A nanobody against a Chryseobacterium sorting domain protein

The starting design was a nanobody modeled against a T9SS type A sorting domain-containing protein from an unclassified Chryseobacterium, possibly a single domain of that protein. All structures and effects on binding described here were computed, and none was tested by experiment. Residues are numbered sequentially along each chain, without an antibody numbering scheme.

Target sequence: MQLNAVNSLEVKSVEIDGGFSVYPNPVKELLYVKASGDISEFHIYNFVGQKIHSEKNTSKTPQLNVAHLPSGNYMLQLIYKNGNSSSVRFIKE

Starting nanobody: QVQLVESGGGLVQAEGSLRLSCLVSGDSLFFLSMGWYRQAPGKQREFVARISRDGSTKYADSVRGRFTISKDNSKKTLYLQMGSLQPEDTAVYYCRLESWDDYWGQGTQVTVSS

Here is the predicted structure of the unmutated complex.
Amino acid sequence: MQLNAVNSLEVKSVEIDGGFSVYPNPVKELLYVKASGDISEFHIYNFVGQKIHSEKNTSKTPQLNVAHLPSGNYMLQLIYKNGNSSSVRFIKE
Amino acid sequence: QVQLVESGGGLVQAEGSLRLSCLVSGDSLFFLSMGWYRQAPGKQREFVARISRDGSTKYADSVRGRFTISKDNSKKTLYLQMGSLQPEDTAVYYCRLESWDDYWGQGTQVTVSS
């Protein structure tokens, strides 16, 4: 049985500002972030959900140095100045 | 397979209080954060509050000082304590869980009468 089906009223789509992209993906050293909203903070989580990095944004063209991270799958979470958040997976080489 | 079920909404007089609950059921791998959003008629859904995995919190300016977000990991439940409610707080309130996937509940109506 699919749990998505147990949202019996059909999950309503939620439009939330904050679409963004990261590149390159996969990444070796510098991960660049392009977002439509004003970013306040970056958080990186490893595959088991531990927050391994937290950084305040000080740039219009933010970039993150991930060279020290082990190869693997990560989640980048952006915190916008209005408090909303967005996240995307990235692969570290 | 994750479900979010909100409860605790209802009709309350201005200056009153409500406590919303969001029960997380099913198997989840992990979560980054959980939060509350709201949507008033004719308006876009807006952020209300977020609690991160490490317990840190963030609030929209419009609710700071009046609302408190918290979670009980053992009960897999997210809470929103809402105090000093005003008619402008009238909305459908949605629970959100950010994980590898993004999950939303169906919403619970809060109506504040003047």
């Amino acid at each position: 049985m699919q749990l998505n089906a147990v949202n019996s009223l059909e999950v309503k789509s939620v439009e939330i500002d904050g679409g963004f992209s990261v590149y390159p993906n996969p990444v070796k050293e510098l991960l660049y972030v392009k977002a439509s909203g004003d970013i306040s903070e970056f958080h990186i989580y490893n595959f088991v959900g531990q927050k391994i990095h937290s950084e305040k944004n000080t740039s219009k063209t933010p970039q993150l140095n991930v060279a020290h991270l082990p190869s693997g799958n990560y989640m980048l979470q952006l915190i916008y100045k209005n408090g909303n958040s967005s996240s995307v997976r990235f692969i570290k080489e | 397979q994750v479900q979010l079920v909100e409860s605790g909404g209802g009709l309350v007089q201005a200056e009153g209080s409500l406590r919303l609950s969001c029960l997380v059921s099913g198997d989840s791998l992990f979560f980054l954060s959980m939060g509350w959003y709201r949507q008033a008629p004719g308006k876009q859904r807006e952020f209300v509050a977020r609690i991160s995995r490490d317990g840190s919190t963030k609030y929209a300016d419009s609710v700071r000082g009046r609302f408190t977000i918290s979670k009980d990991n053992s009960k897999k439940t997210l809470y929103l304590q809402m105090g000093s409610l005003q008619p402008e707080d009238t909305a459908v309130y949605y629970c959100r869980l950010e994980s590898w996937d993004d999950y939303w509940g169906q919403g619970t109506q809060v109506t504040v009468s003047s």

The nanobody lay across the target's strands and an adjoining loop. In CDR1, Phe30 rested on target Gly49, Leu32 covered target Tyr45, Met75 and Gln77, and Ser33 hydrogen-bonded to that glutamine. In CDR2, Arg50 and Arg53 bonded to the backbone of target Gly83 and Gly49, respectively, and Asp54 formed a salt bridge with target Lys51. CDR3 placed Arg96 and Glu98 against the target's polar Gln77, Asn84 and Ser85, and Trp100 against its Phe47, Met75 and Arg89. Framework Tyr37 and the nanobody's own Phe47 met the target around Asn84.

The first mutant carried L32V in CDR1 and came out ahead of the starting design in the prediction. The shorter valine kept target Tyr45 and Met75 but no longer reached Gln77. Meanwhile, binder Phe30 gained packing on target Phe47, and Arg96 and Glu98 gained hydrogen bonds to target Ser85 and Ser87, respectively. A smaller side chain may have let its neighbors settle closer. This mutant became the current lead.

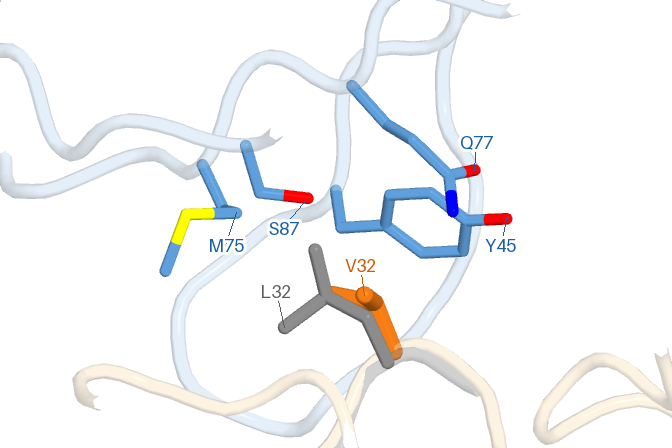
L32V beside target Tyr45, Met75, Gln77 and Ser87, with the old side chain gray, the new one orange and target residues blue. Only one of the repeated predictions is pictured each time, with dashes for its possible hydrogen bonds; the text counts only contacts that most of the models share.

The next mutant combined V32L, R53S in CDR2 and W100F in CDR3, and predicted affinity rose. In a shifted pose, the restored leucine covered target Tyr45 and Met75, and Ser53 hydrogen-bonded to the backbone of target Gly49, where arginine had been packing. Phe100 kept target Phe47 and Met75 while giving up Tyr74 and Arg89. A smaller contact area was thus compatible with a better prediction, although no single substitution could be credited. All three were carried into the current lead.

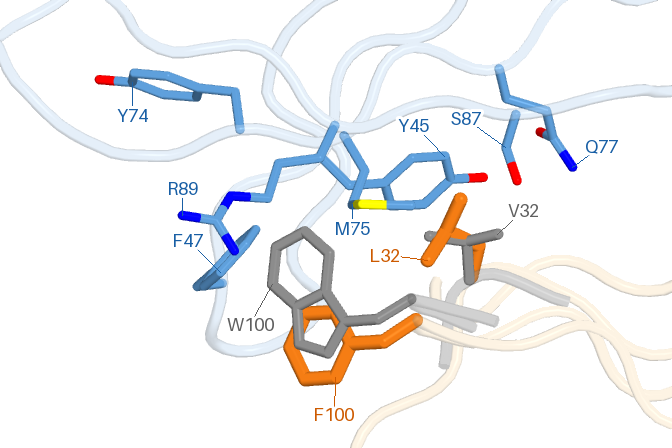
W100F and V32L with target Tyr45, Phe47, Met75 and Arg89.

L32V was then applied to this new background, where it was predicted to be deleterious. Valine still touched target Tyr45 and Met75, but the pose moved. The contacts did not explain the reversal; the preferred size at position 32 apparently depended on the residues at 53 and 100. Leucine stayed.

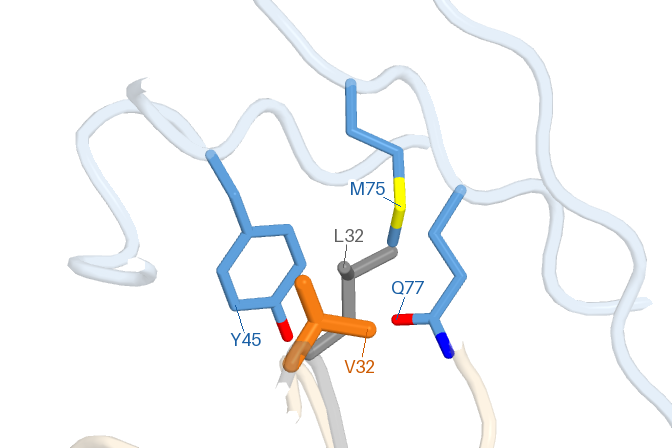
L32V with target Tyr45, Met75 and Gln77.

With R50K in CDR2, the nanobody was far less likely to bind, by the model. Arg50 had hydrogen-bonded to target Ser85 and the backbone of Gly83, and the lysine mutant could not be placed reliably. Since the charge was conserved, the likely loss was the reach and geometry of the guanidinium group, which can bridge separated acceptors.

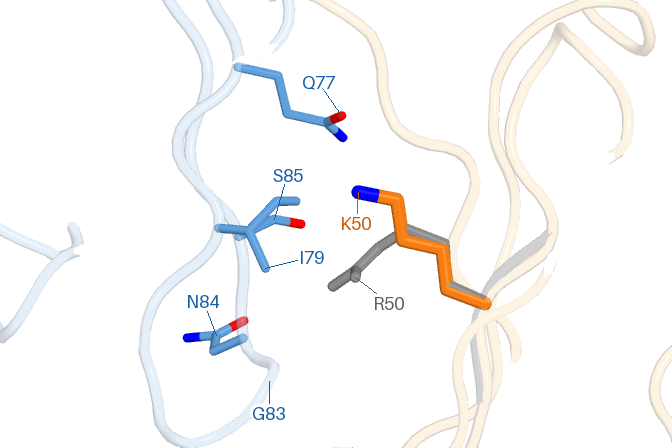
R50K near target Gly83, Asn84 and Ser85.

A mutant bearing S53D, F100W and the CDR3 substitution D102H came out far behind in the prediction. Locally it looked attractive: Asp53 exchanged the bond to target Gly49 for a salt bridge with Lys51, Trp100 spread onto target Tyr74 and Arg89, and His102 bonded to target Ser87. However, the pose shifted, and binder Arg50 and Arg96 lost hydrogen bonds in the target's Asn84 and Ser85 region. The new contacts may have come at the expense of more valuable ones.

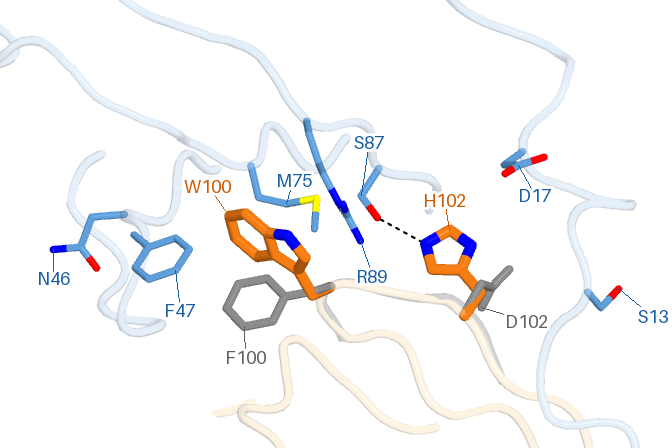
F100W and D102H with target Phe47, Met75, Ser87 and Arg89.

S52T, in CDR2, was inferior by the score. Serine and threonine both only grazed target Tyr45 and Lys51, so the contacts offered little explanation. The added methyl group may have disturbed the loop, as the pose did move.

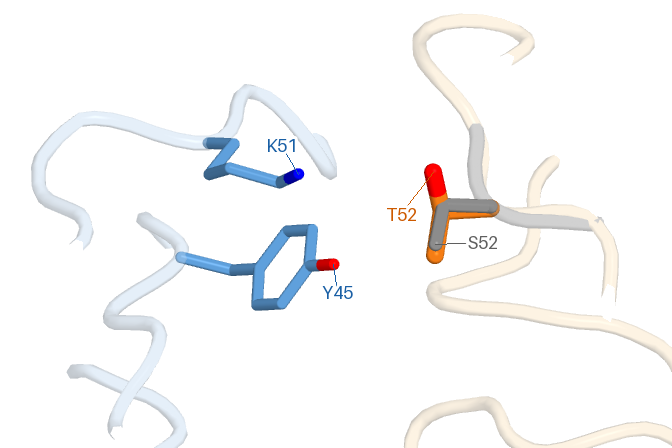
S52T beside target Tyr45 and Lys51.

Predicted affinity fell sharply with S33R in CDR1. The small serine had hydrogen-bonded to target Gln77, whereas the arginine mutant yielded no trustworthy complex. This site against the target's strands probably lacked room for a long, charged side chain.

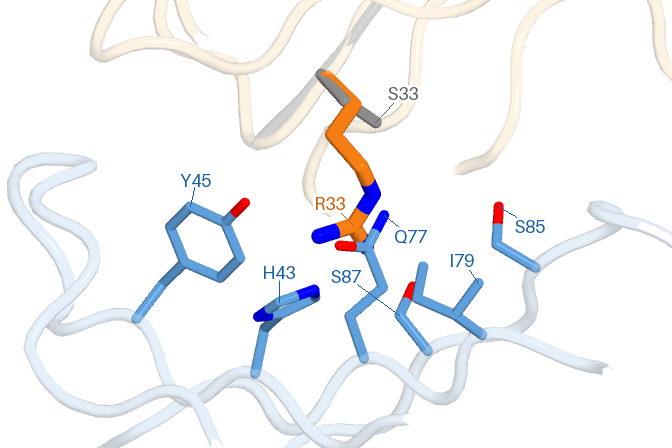
S33R among target Tyr45, Gln77, Ile79 and Ser85.

S53D and D102H, this time with Phe100 retained, were predicted to be strongly deleterious. Asp53 lost the bond to target Gly49 and found no stable partner. His102 engaged target Ser87, but the nanobody shifted and its Arg96 again lost hydrogen bonds to target Asn84 and Ser85. Tryptophan was therefore not needed for the earlier decline.

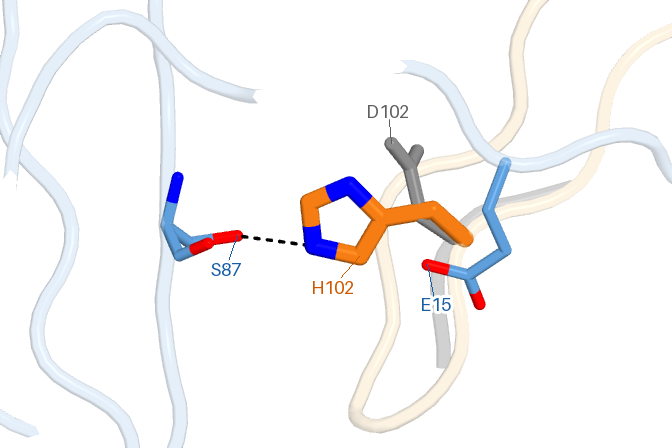
D102H with target Glu15 and Ser87.

Pairing F30M in CDR1 with K58Y in CDR2 made the nanobody less likely to bind, by the model. Methionine lay on target Val48 and Gly49 as phenylalanine had, and Tyr58 made no lasting contact where lysine had been marginal. The pose changed and binder Arg50 lost its bond to target Ser85, an effect that could not be assigned to either substitution.

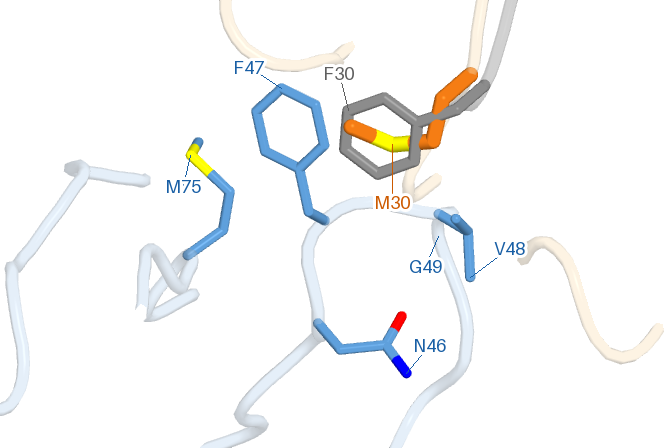
F30M beside the target loop at Phe47, Val48 and Gly49.

R96S, in CDR3, was far inferior by the score. Arginine had bonded to target Asn84 and to the side chain and backbone of Ser85; with serine, no dependable pose emerged. Serine can also form hydrogen bonds, but was presumably too short to reach this strand.

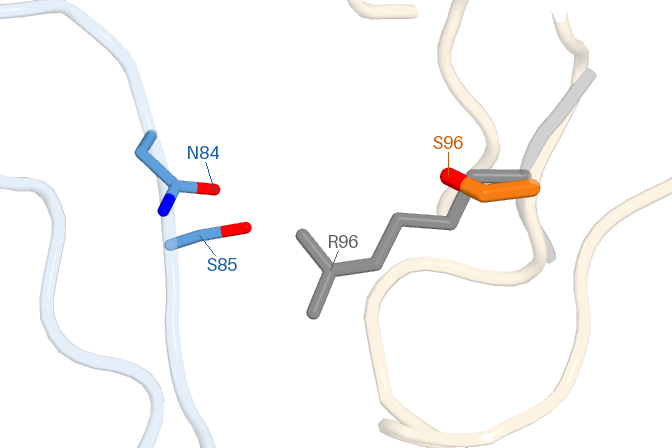
R96S opposite target Asn84 and Ser85.

The combination of F30L, D54N and R96Y also fell far behind in the prediction. It removed the aromatic ring on target Val48 and Gly49, the charge paired with target Lys51, and the arginine serving target Asn84 and Ser85. No convincing complex remained. Given the R96S result, losing the arginine might have been enough.

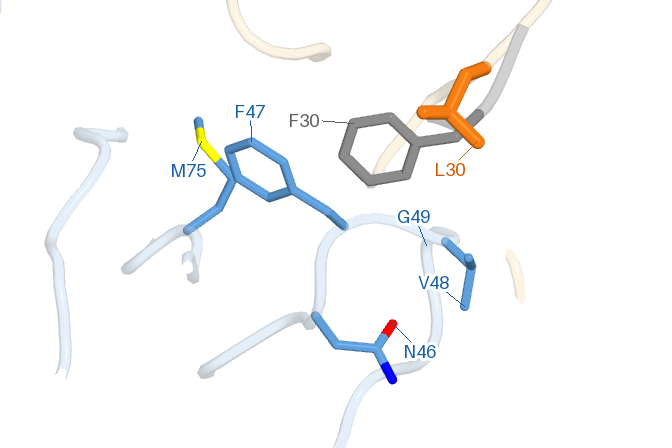
F30L near target Phe47, Val48 and Gly49.

When L32V was joined by D54H in CDR2, predicted affinity dropped steeply. The modeling found no reliable arrangement to replace the one in which Leu32 covered target Tyr45 and Met75 and Asp54 paired with Lys51. L32V alone had cost less, which suggested that losing the salt bridge added to the damage, although D54H was not examined separately.

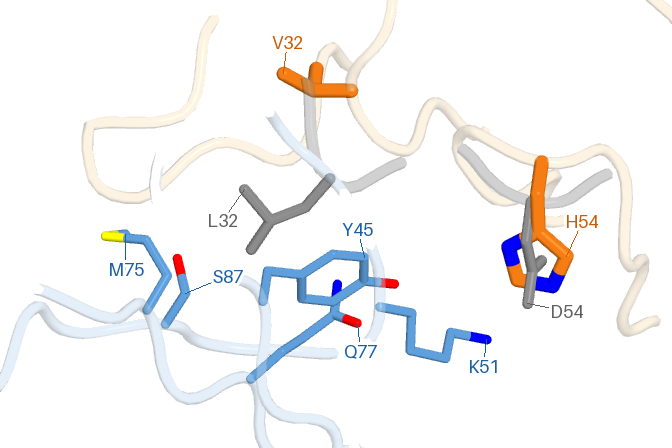
L32V and D54H with target Tyr45, Lys51 and Met75.

F30M together with D102H was much less likely to bind, by the model. In an altered pose, Met30 moved from target Val48 and Gly49 to Phe47 and Val48, and His102 again bonded to target Ser87. Every mutant containing His102 had fared very poorly, which cast suspicion on that substitution without isolating it.

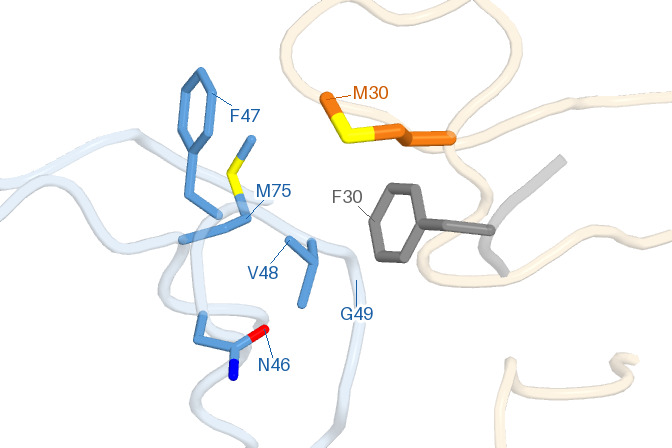
F30M against target Phe47, Val48 and Gly49.

S53G with the CDR3 substitutions E98D and S99T was predicted to be highly deleterious. The mutant had no well-defined pose. Glycine removed the hydroxyl at target Gly49, aspartate shortened the acid that had reached target Gln77 and Ser85, and threonine added bulk at a position skirting target Met75 and Ser87. Any of these could have contributed.

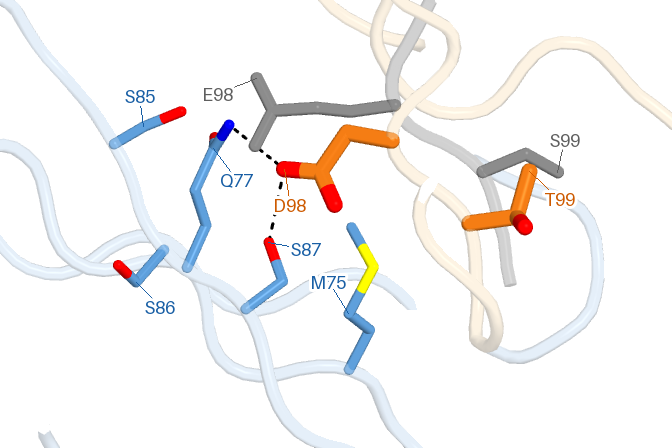
E98D and S99T near target Met75, Gln77, Ser85 and Ser87.

Two CDR1 substitutions, F30M and L32V, together came out behind in the prediction. Met30 kept target Val48 but lost Gly49, while Val32 stayed on target Tyr45 and Met75. The pose shifted and binder Phe100 gained packing on target Arg89, apparently too little to compensate. The current lead was still the mutant with Leu32, Ser53 and Phe100.

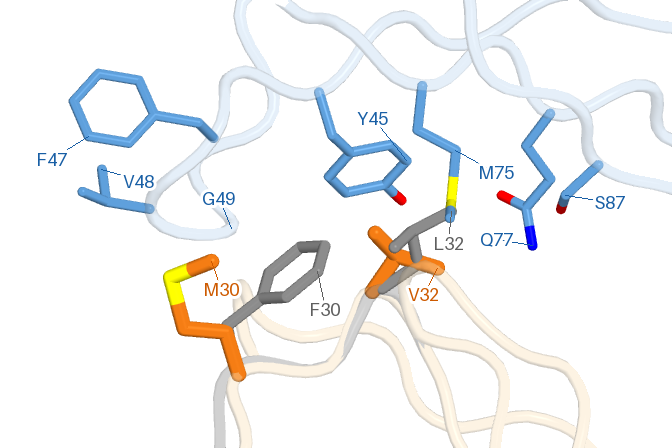
L32V and F30M with target Tyr45, Val48, Gly49 and Met75.

G55D in CDR2 and S99G in CDR3 were jointly predicted to be beneficial. Position 55 had no persistent target contact before or after, and position 99 remained at the fringe of target Met75 and Ser87. Binder Phe30, however, gained packing on target Phe47. An indirect adjustment of the loops was plausible, but the contacts did not show which substitution mattered. Both entered the current lead.

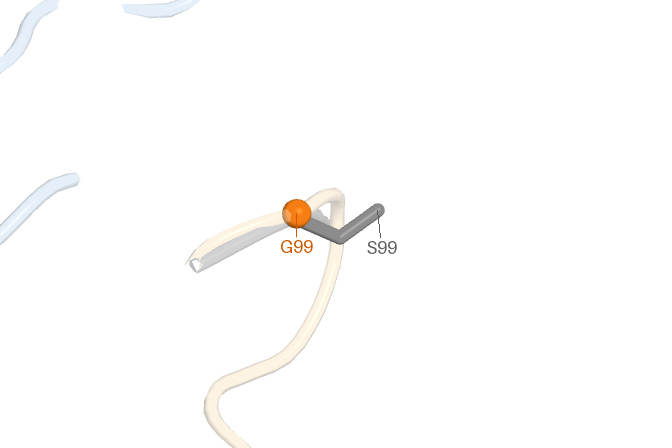
S99G, with no target residue close enough to be drawn.

R96P and G99P, both in CDR3, produced a large fall in predicted affinity. The mutant could not be positioned with confidence. Proline removed the arginine's bonds to target Asn84 and Ser85, and its ring restricts the backbone, so the pair may also have distorted the loop.

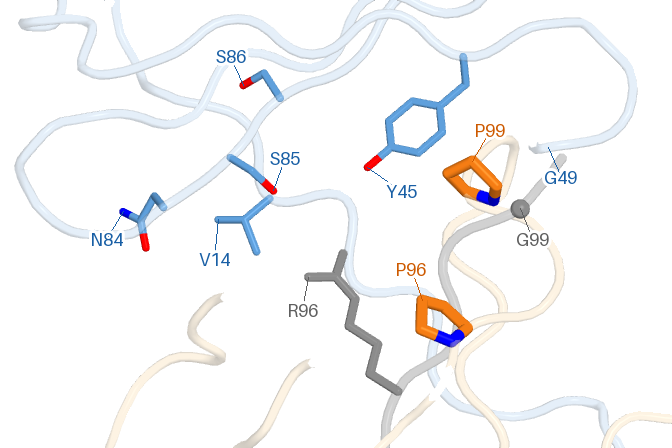
G99P and R96P with target Asn84, Ser85 and Ser86.

S53R, a return to the original residue, was inferior by the score. Arginine kept the hydrogen bond to the backbone of target Gly49 and added packing there, and binder Leu32 and Glu98 gained contacts with target Gln77 and Ser87, respectively. Binder Ser56, however, lost a hydrogen bond to target Lys51. A bulky cation near that lysine may have been less suitable than a small, neutral donor, and serine was kept.

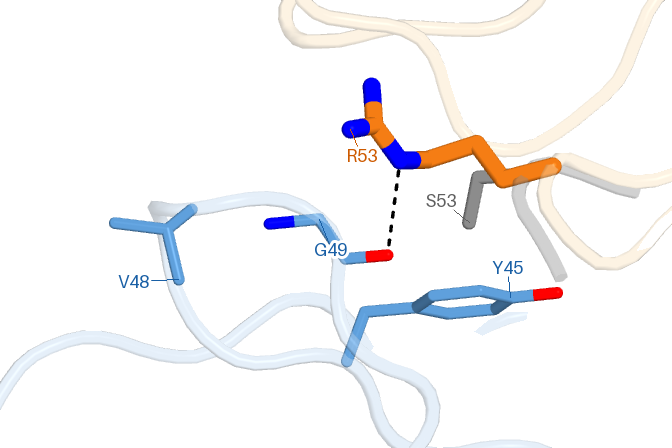
S53R beside target Tyr45, Val48 and Gly49.

L32I with F100W was predicted to be about neutral. Isoleucine added target Gln77 to the packing on Tyr45 and Met75, and tryptophan extended from target Phe47 to Met75 and Arg89. The broader contact brought no clear advantage, and the current lead was retained.

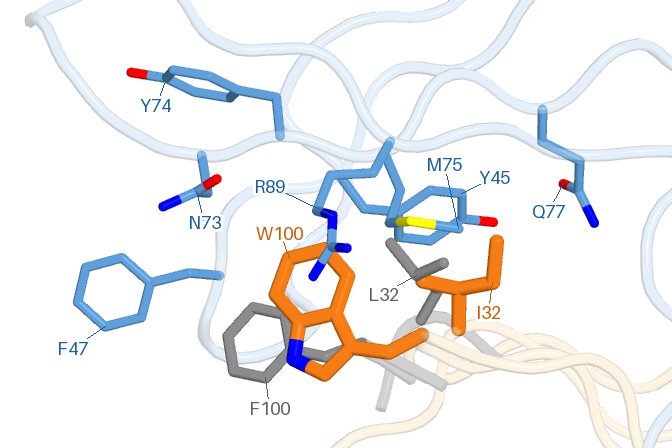
L32I and F100W with target Tyr45, Phe47, Met75, Gln77 and Arg89.

The best design overall differed from the start by R53S, G55D, S99G and W100F. It came out far ahead of the starting nanobody in the prediction, with a confidently modeled interface.

Final nanobody: QVQLVESGGGLVQAEGSLRLSCLVSGDSLFFLSMGWYRQAPGKQREFVARISSDDSTKYADSVRGRFTISKDNSKKTLYLQMGSLQPEDTAVYYCRLEGFDDYWGQGTQVTVSS

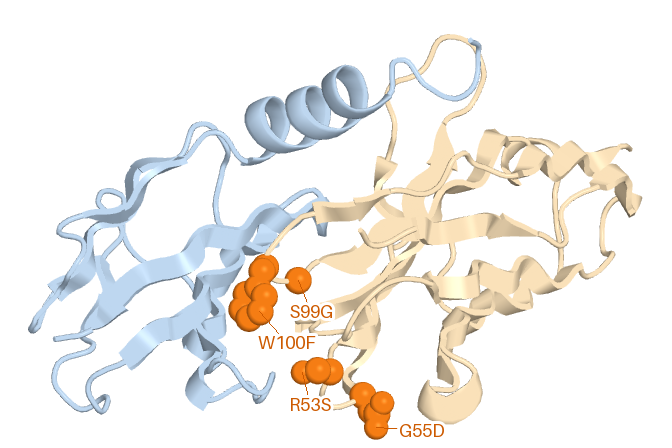
The final complex, with the target pale blue, the nanobody pale orange and the side chains that differ from the start shown as orange spheres.

For this target, the predictions favored a polar core bordered by hydrophobic packing. The core called for binder Arg50 and Arg96 to reach target Gly83, Asn84 and Ser85, and a small Ser33 at target Gln77; the single replacement tried at each was very costly. Binder Glu98 and Tyr37 completed this network, although their contributions were not isolated. The border favored Phe30 on the target's Phe47 to Gly49 loop, an aliphatic residue at 32 over target Tyr45 and Met75, with leucine ahead of valine in the later background, and an aromatic residue at 100 on target Phe47, where phenylalanine sufficed. Near target Gly49 and Lys51, the preferred design offered a neutral Ser53 and an acidic Asp54, and it carried Asp55 and Gly99 as a pair away from the main contacts. The predictions argued against shortening the arginines, crowding positions 33 and 52, and combinations containing Met30, Asp53, His102 or CDR3 prolines. Extra contacts at the edge were no advantage when the pose shifted and the central hydrogen bonds were lost.